Scientist: The target is a DUF370 domain-containing protein from Chloroflexota, possibly a single domain of it, and the site consists of strands and their neighbouring loops. The binder is a nanobody, numbered sequentially rather than by an antibody scheme.

Target sequence: MQIVIIGEYEVSYDAAGEPALIIHHVVRGYDAAGFDAATAAELGALLAVRQKRIRELGSYRAVFGAGGDVTLYTATNQRAVYLTSEQAARLATLLTATS

Starting nanobody: EVQLVESGGGVVQPGGSLRLSCAASGFTFSDYHMSWVRQAPGKGPEWVSWIYDDGSQTFYADSVKGRFTISRDNSKNTLYLQMNSLRPEDTALYYCARDDPRDVGNPYDYSSQGTLVTVSS

Structure prediction before any mutation:
């Protein structure tokens, strides 16, 4: 299991975990998002492409900006996670590292 | 300087239709996703619908899917909500809301005015 700080978030990733990916908001002290291994891998691939698009990922709607930023919305349209382009790139690296 | 002004509310019978408008000023409208939010008497705010900044994608709360249609005209800085097959439970004050993706944990940036929709026999 890896734990890294990306912006305002503590991100824990364990491909064998349930959930495999947890994005925890450090200042607010709660889990902002969680994904199983397959969905975390899909998120990593989409972040690496860096194209304007929208995808449903698990229970979240992911909105990818043309500049490489990403916002994750809940089913009730609350903004759960926002990552800048640089932060999104760091997350992509974490989720796509297979060696 | 950000202003959002809703209009088009009124009293309508069950099964009726209304079209709401939201005129935006004081910001670059086409840079923002937009939402409709409603607040029924004695309840907290309820998200209704959301539209992408270029209008290409839309999403709806389950309670309004198939009855309500969100749209926008970026050349007129205007957001719309077409409400069909209205029910008494749709009675609420309706607000348009600007979506700032960087404002995590608070999904709404909306005016205090709104437009009232009353659905009654």
């Amino acid at each position: 299991m890896q734990i890294v700080i990306i912006g305002e978030y503590e991100v824990s990733y364990d491909a064998a975990g349930e959930p495999a990916l947890i994005i925890h908001h450090v200042v607010r002290g709660y889990d902002a998002a969680g994904f199983d291994a397959a969905t975390a891998a899909e998120l990593g691939a989409l972040l690496a492409v860096r194209q304007k698009r929208i995808r449903e990922l698990g229970s979240y709607r992911a909105v990818f900006g043309a500049g490489g930023d990403v916002t994750l919305y809940t089913a009730t349209n609350q903004r759960a996670v926002y990552l800048t382009s640089e932060q999104a790139a760091r997350l992509a690296t974490l989720l796509t590292a297979t060696s | 300087e950000v202003q959002l002004v809703e209009s088009g509310g009124g009293v309508v019978q069950p099964g009726g239709s209304l079209r709401l408008s939201c005129a935006a000023s004081g910001f670059t409208f086409s840079d923002y996703h937009m939402s409709w939010v409603r607040q029924a008497p004695g309840k907290g705010p309820e998200w209704v619908s959301w539209i992408y900044d270029d209008g290409s994608q839309t999403f709806y709360a389950d309670s309004v899917k198939g009855r309500f249609t969100i749209s926008r005209d970026n050349s007129k800085n205007t957001l719309y909500l077409q409400m069909n097959s209205l029910r008494p439970e749709d009675t609420a004050l309706y607000y348009c809301a600007r979506d700032d993706p960087r404002d995590v944990g608070n999904p709404y940036d909306y005016s205090s005015q709104g437009t009232l929709v009353t659905v009654s026999s």

Colleague: Every structure and outcome here is a model's prediction, plausible but unverified by measurement. Each trial is compared with the reference, the best design so far.

Scientist: The first trial swaps binder Asp99 to Ile in CDR3, the third binding loop. The starting design has no reliable placement, so its contacts are unknown. Does this sacrifice binding strength?

Colleague: Yes, predicted strength falls. The variant has no reliable placement either, so contacts cannot explain why. Asp99 stays.

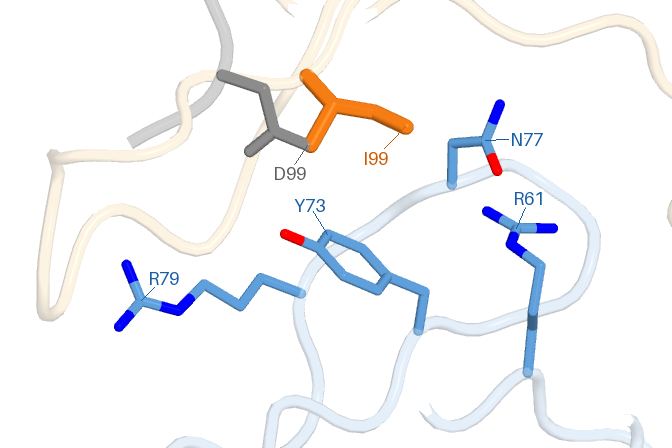
Binder Asp99 to Ile with target Tyr73 and Arg79, showing the old side chain in gray, the new in orange and target residues in blue. Here and below, any dashes link polar atoms that lie close in one sampled model; some don't hold up in repeat predictions, and the text doesn't count them.

Scientist: Will the target be bound less tightly after Tyr52 to Met and Thr58 to Ser, in the binder's CDR2? Their original contacts are also unknown.

Colleague: No, far more tightly in the prediction, and this becomes the reference. Met52 lies against target Lys52 and Ile54, while Ser58 has no consistent partner. Flexible methionine may fit that nonpolar surface well, though neither swap is isolated.

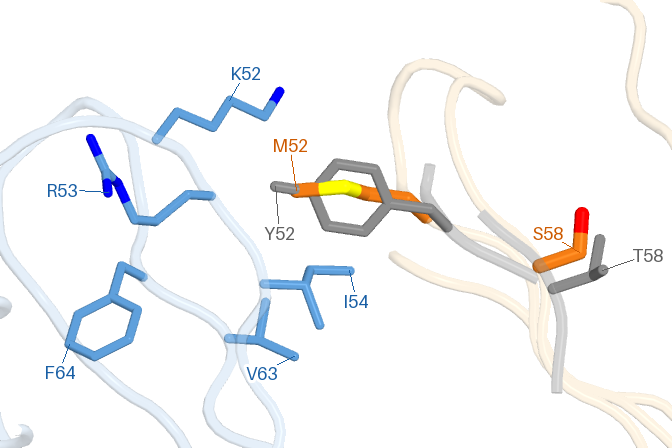
Binder Tyr52 to Met and Thr58 to Ser, with target Lys52 and Ile54.

Scientist: Now take binder Met52 to Tyr, Phe59 to Leu, Gly105 to Arg and Asn106 to Tyr. Phe59, just past CDR2, meets target Ile54 and Arg61. In CDR3, Gly105 hydrogen-bonds backbone to backbone with target Arg79, which Asn106 grazes. Upgrade or downgrade?

Colleague: A large predicted downgrade, with no dependable placement. Undoing the methionine fit or restricting the glycine backbone could each contribute.

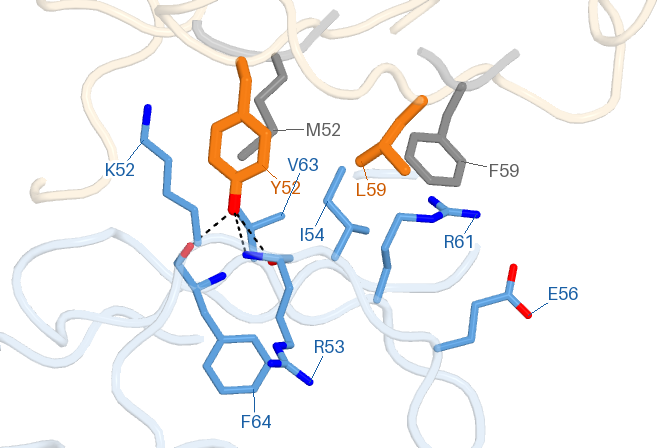
Binder Met52 to Tyr and Phe59 to Leu, with target Lys52, Ile54 and Arg61.

Scientist: Before I order the CDR3 swaps Asp103 to Asn, Asn106 to Gly, Pro107 to Glu and Tyr108 to Phe, do they hurt binding? Asp103 has a backbone hydrogen bond to target Arg79. The others brush that arginine, and Tyr108 also brushes target Gln78.

Colleague: No, they are predicted to help, and all join the reference. Asn103 keeps the bond, and Glu107 adds another backbone bond to Arg79. Gly106 and Phe108 make only light contact, and binder Val104 leaves target Val81. The loop may settle better around the arginine, but no single swap can take the credit.

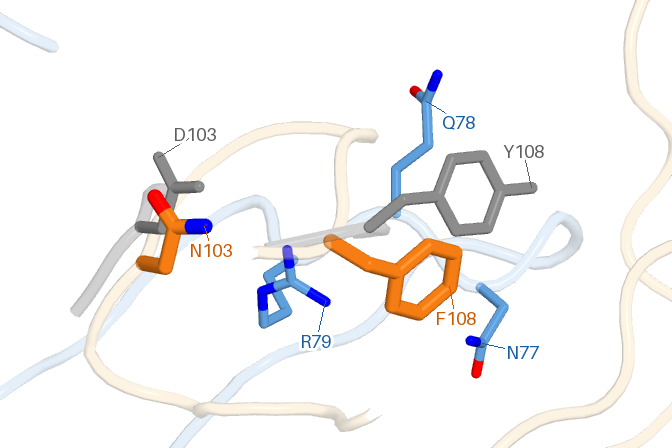
Binder Asp103 to Asn and Tyr108 to Phe, with target Asn77, Gln78 and Arg79.

Scientist: Would you expect binder Gln57 to Asp, Asn103 to Arg, Gly106 to Asn and Phe108 to Leu to destabilise the complex? Gln57, in CDR2, rests on target Ile54, and the others contact target Arg79.

Colleague: Yes, it is likely destabilised. Asp57 and Arg103 keep those contacts and Asn106 leans on target Gln78, but Leu108 disengages and binder Val104 loses target Tyr82. Looser CDR3 packing may be responsible.

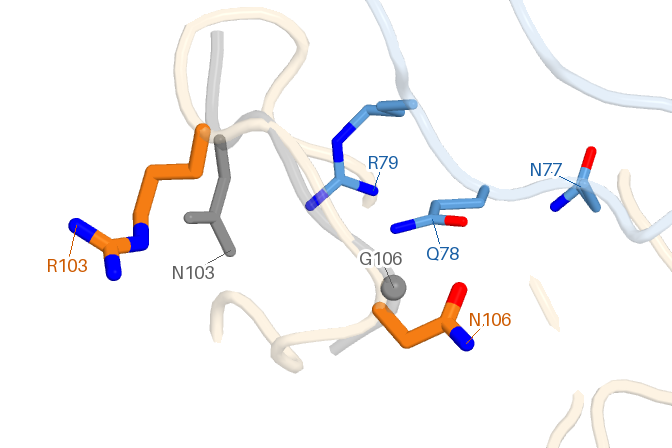
Binder Gly106 to Asn and Asn103 to Arg, with target Asn77, Gln78 and Arg79.

Scientist: Do binder Asp54 to Glu and Phe59 to His sacrifice strength? Asp54, in CDR2, forms a salt bridge with target Lys52, and Phe59 covers target Ile54 and Arg61.

Colleague: Yes, a great deal of predicted strength. The bridge survives, but His59 keeps only Arg61, and binder Val104 loses its backbone bond to target Arg28. A smaller, more polar ring probably suits isoleucine poorly, although the longer acid may also matter.

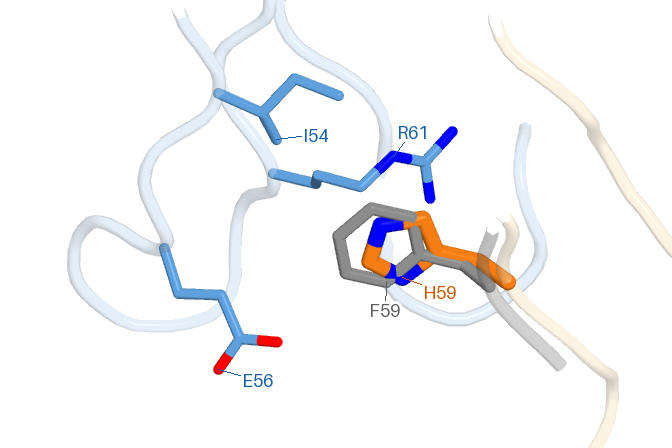
Binder Phe59 to His, with target Ile54, Glu56 and Arg61.

Scientist: Consider binder Asp53 to Val, Gln57 to Met, Val104 to Ser and Gly106 to Asn. On the target, Asp53 pairs with Lys52, Gln57 meets Ile54, Val104 reaches Arg28 and Tyr82, and Gly106 skims Gln78 and Arg79. Will binding be less tight?

Colleague: Yes, far less tight in the model, which cannot place the variant confidently. Losing both a salt bridge and valine's nonpolar packing is a plausible cause.

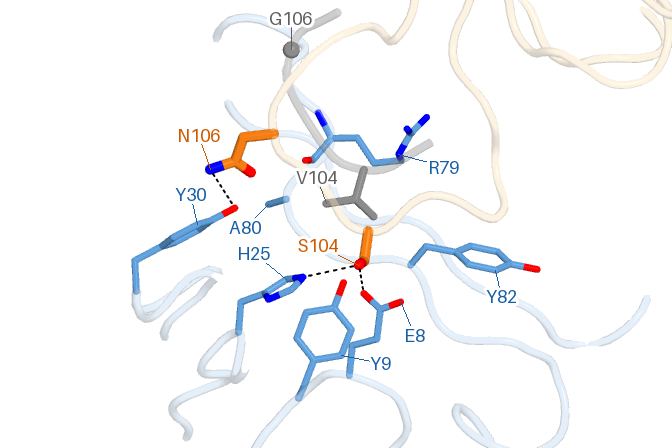
Binder Val104 to Ser and Gly106 to Asn, with target Arg79, Ala80 and Tyr82.

Scientist: Is binder His33 to Trp with Asp99 to Met an upgrade or a downgrade? His33, in CDR1, grazes target Val63 and Tyr73. Asp99 sits against Tyr73, hydrogen-bonds to it and forms a salt bridge with target Arg79.

Colleague: A steep predicted downgrade, leaving no clear binding mode. Methionine cannot replace the acid's polar interactions, and tryptophan may crowd the interface.

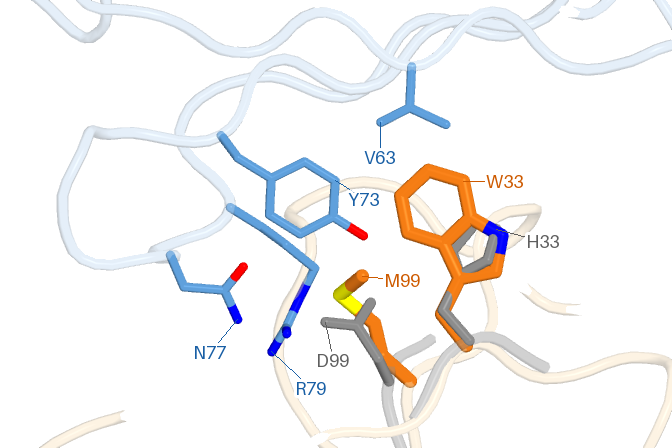
Binder His33 to Trp and Asp99 to Met, laid onto the reference pose, with target Val63, Tyr73 and Arg79.

Scientist: Binder Trp50, at the edge of CDR2, spans target Ile54, Arg61, Val63, Tyr73 and Asn77. Before Trp50 to Tyr goes on the order sheet, does it hurt?

Colleague: Yes, predicted binding suffers badly, and the placement becomes uncertain. This lone swap suggests that being aromatic is insufficient, and that the patch needs tryptophan's broad double ring.

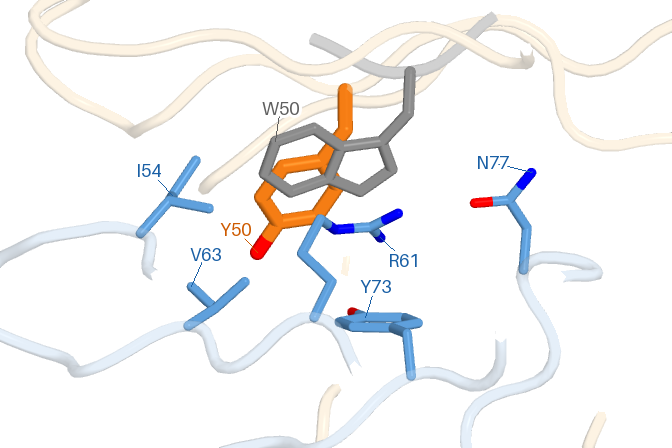
Binder Trp50 to Tyr, with target Ile54, Val63 and Tyr73.

Scientist: Would the CDR3 swaps Arg102 to Leu, Asn103 to Asp, Val104 to Asp and Gly105 to Glu destabilise the complex? Arg102 and Val104 lie against target Tyr82, Val104 bonds to target Arg28, and the other two bond to target Arg79.

Colleague: Yes, likely severely. Leu102 and Glu105 lose steady contact, and the new aspartates only skim the target. Binder Pro101 and Glu107 release target Thr71 and Arg79 respectively, though binder His33 gains packing against target Val63. Despite the nearby arginines, extra acids apparently cannot replace packing and backbone bonds.

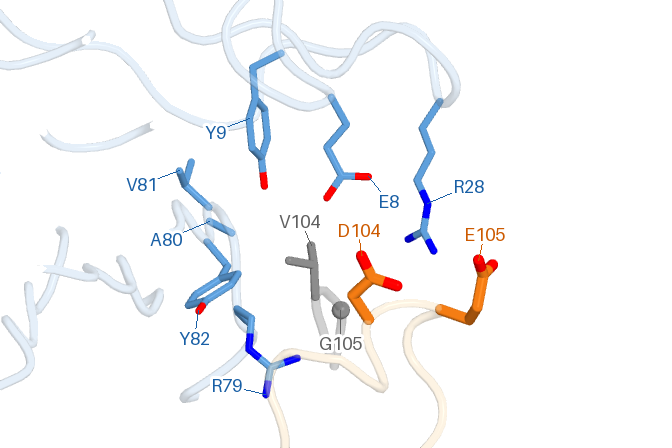
Binder Val104 to Asp and Gly105 to Glu, with target Arg28, Arg79 and Tyr82.

Scientist: Back at the patch around target Ile54 and Tyr73, does binder Trp50 to Val sacrifice strength?

Colleague: Yes, computed strength drops sharply, with no trustworthy placement. Valine is hydrophobic but probably much too small to cover that surface.

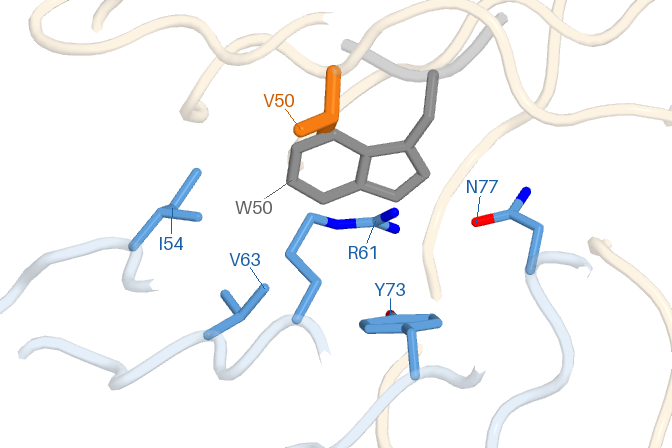
Binder Trp50 to Val, with target Ile54, Val63 and Tyr73.

Scientist: Will the target be held less tightly after Asp99 to Met, Asp100 to Glu, Asn103 to Gln and Gly105 to Asp in CDR3? All engage target Arg79, Asp99 by its salt bridge and the rest by backbone bonds.

Colleague: Yes, much less tightly by prediction, and no convincing complex emerges. The swaps probably disrupt the network around that arginine.

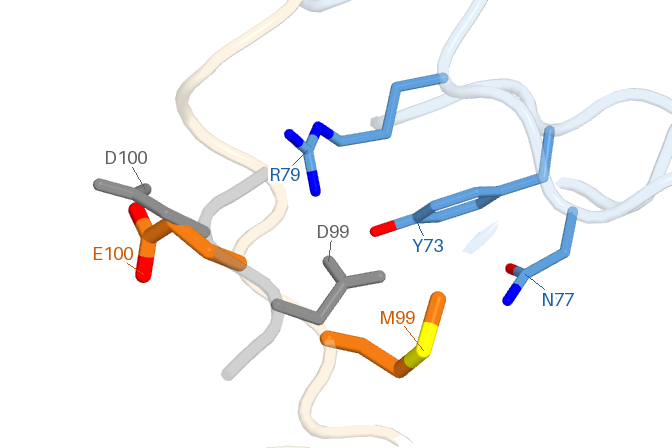
Binder Asp99 to Met and Asp100 to Glu, with target Tyr73, Asn77 and Arg79.

Scientist: What about binder Asp99 to Gly with Pro101 to Ala, upgrade or downgrade? Asp99 links target Tyr73 and Arg79, while Pro101 rests against target Thr71 and Tyr82.

Colleague: A major predicted downgrade, without a settled placement. Removing the acid and the rigid proline may leave the loop both unanchored and floppier.

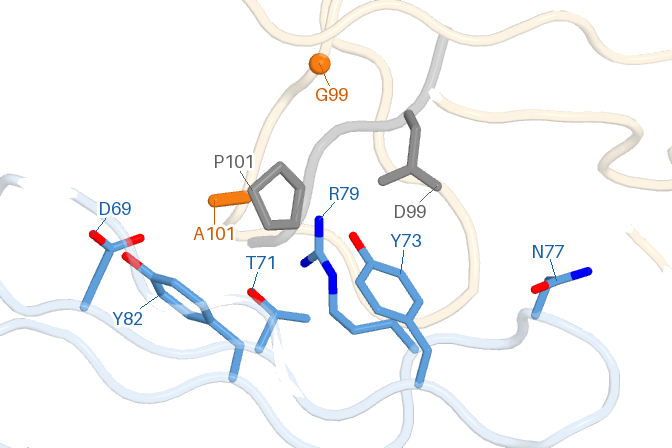
Binder Pro101 to Ala and Asp99 to Gly, with target Thr71, Tyr73, Arg79 and Tyr82.

Scientist: Binder Asn103 bonds to target Arg79, and binder Phe108 brushes target Asn77 and Arg79. If I order Asn103 to Arg with Phe108 to Leu, does binding suffer?

Colleague: Yes, it is expected to. Arg103 keeps the backbone bond, Leu108 brushes only Arg79, and binder Pro101 loses target Thr71. Repulsion between the arginines or loss of the ring could explain it.

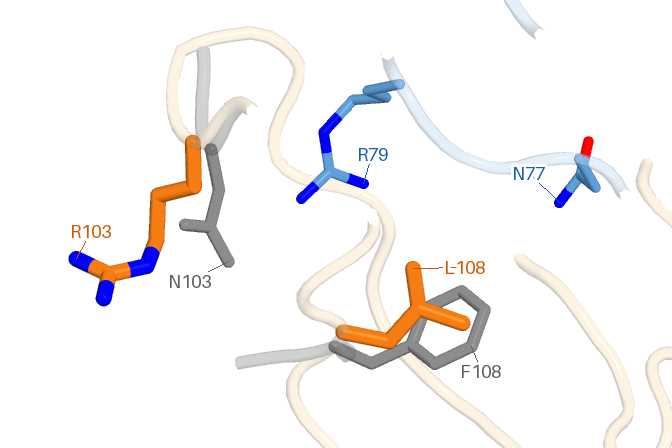
Binder Asn103 to Arg and Phe108 to Leu, with target Asn77 and Arg79.

Scientist: Given those light contacts, would binder Phe108 to Gln alone destabilise the complex?

Colleague: Yes, it likely would. Gln108 has no lasting target contact, although binder Val104 regains target Val81. The ring may support the loop's shape, which would also fit both leucine variants.

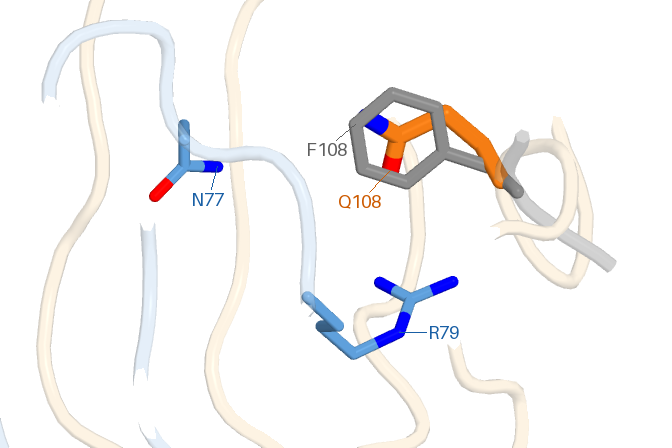
Binder Phe108 to Gln, with target Asn77 and Arg79.

Scientist: Do binder Asp53 to Pro and Asn103 to Ser sacrifice strength? The old residues bridge to target Lys52 and bond to target Arg79, respectively.

Colleague: Yes, the predicted loss is large, and the placement is unresolved. Proline removes a charge partner and may distort CDR2, though serine could contribute too.

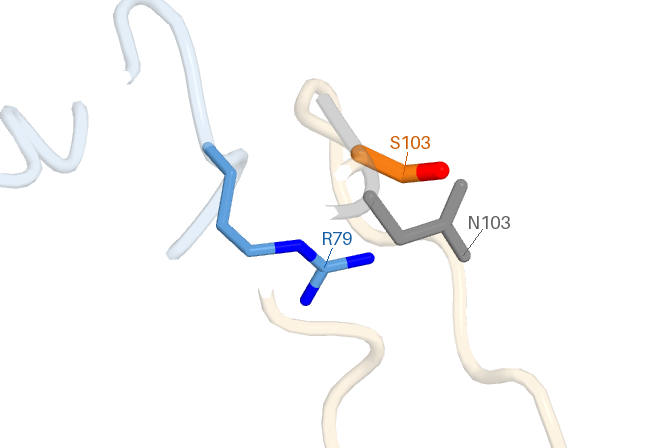
Binder Asn103 to Ser, laid onto the reference pose, with target Arg79.

Scientist: Binder Arg102 lies against target Tyr82. Will the target be bound less tightly after Arg102 to Trp?

Colleague: No, more tightly in the model, so this becomes the reference. Trp102 keeps the Tyr82 contact, and binder Val104 picks up target Val81. A broad aromatic ring probably fits against tyrosine better than a flexible, charged chain does.

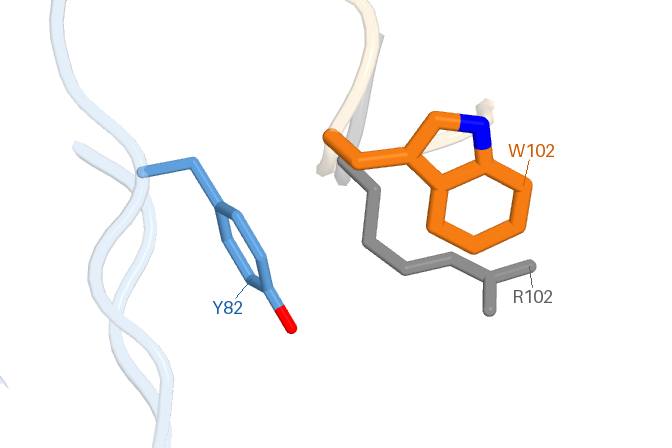
Binder Arg102 to Trp, with target Tyr82.

Scientist: Are binder Ser35 to Ala, Trp50 to Leu, Asn103 to Gln and Gly105 to Ser an upgrade or a downgrade? Ser35, beside CDR1, hydrogen-bonds to target Asn77, Trp50 covers its broad patch, and the others bond to target Arg79.

Colleague: A large predicted downgrade, with no reliable placement. Losing Trp50 could be enough, judging by its lone swaps, but the other changes may add to the damage.

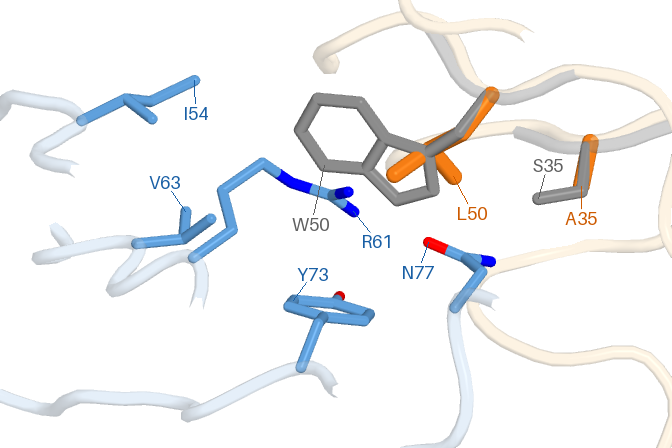
Binder Trp50 to Leu and Ser35 to Ala, laid onto the reference pose, with target Ile54, Tyr73 and Asn77.

Scientist: Which design comes out best overall?

Colleague: The one carrying Tyr52 to Met, Thr58 to Ser, Arg102 to Trp, Asp103 to Asn, Asn106 to Gly, Pro107 to Glu and Tyr108 to Phe. It is predicted to bind far better than the start, with moderate confidence in its interface.

Final sequence: EVQLVESGGGVVQPGGSLRLSCAASGFTFSDYHMSWVRQAPGKGPEWVSWIMDDGSQSFYADSVKGRFTISRDNSKNTLYLQMNSLRPEDTALYYCARDDPWNVGGEFDYSSQGTLVTVSS

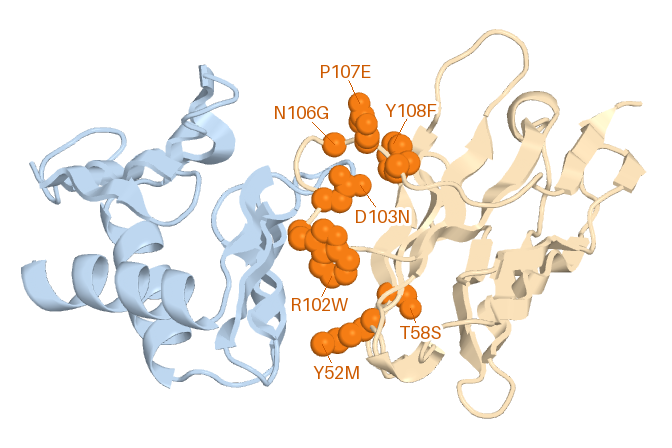
The final complex, with the target pale blue, the binder pale orange and side chains that differ from the start as orange spheres.

Scientist: So what does this target want from a binder?

Colleague: The predictions favor broad nonpolar cover around target Ile54, supplied by binder Trp50, Met52 and Phe59. Alongside, binder acids at 53 and 54 pair with target Lys52, and binder Ser35 and Trp47 meet target Asn77.

In CDR3, they favor Asp99 linking target Tyr73 and Arg79, with backbone bonds to that arginine from binder Asp100, Asn103 and Gly105. Target Tyr82 suits the nonpolar surfaces of binder Pro101, Trp102 and Val104, and binder Phe108 is worth keeping despite its light contact.

They argue against shrinking binder Trp50, removing the salt-bridging acids, or loading positions 103 to 105 with charge. Lone swaps support the choices at binder positions 50, 99, 102 and 108, while the rest is inferred from combined swaps and modelled contacts.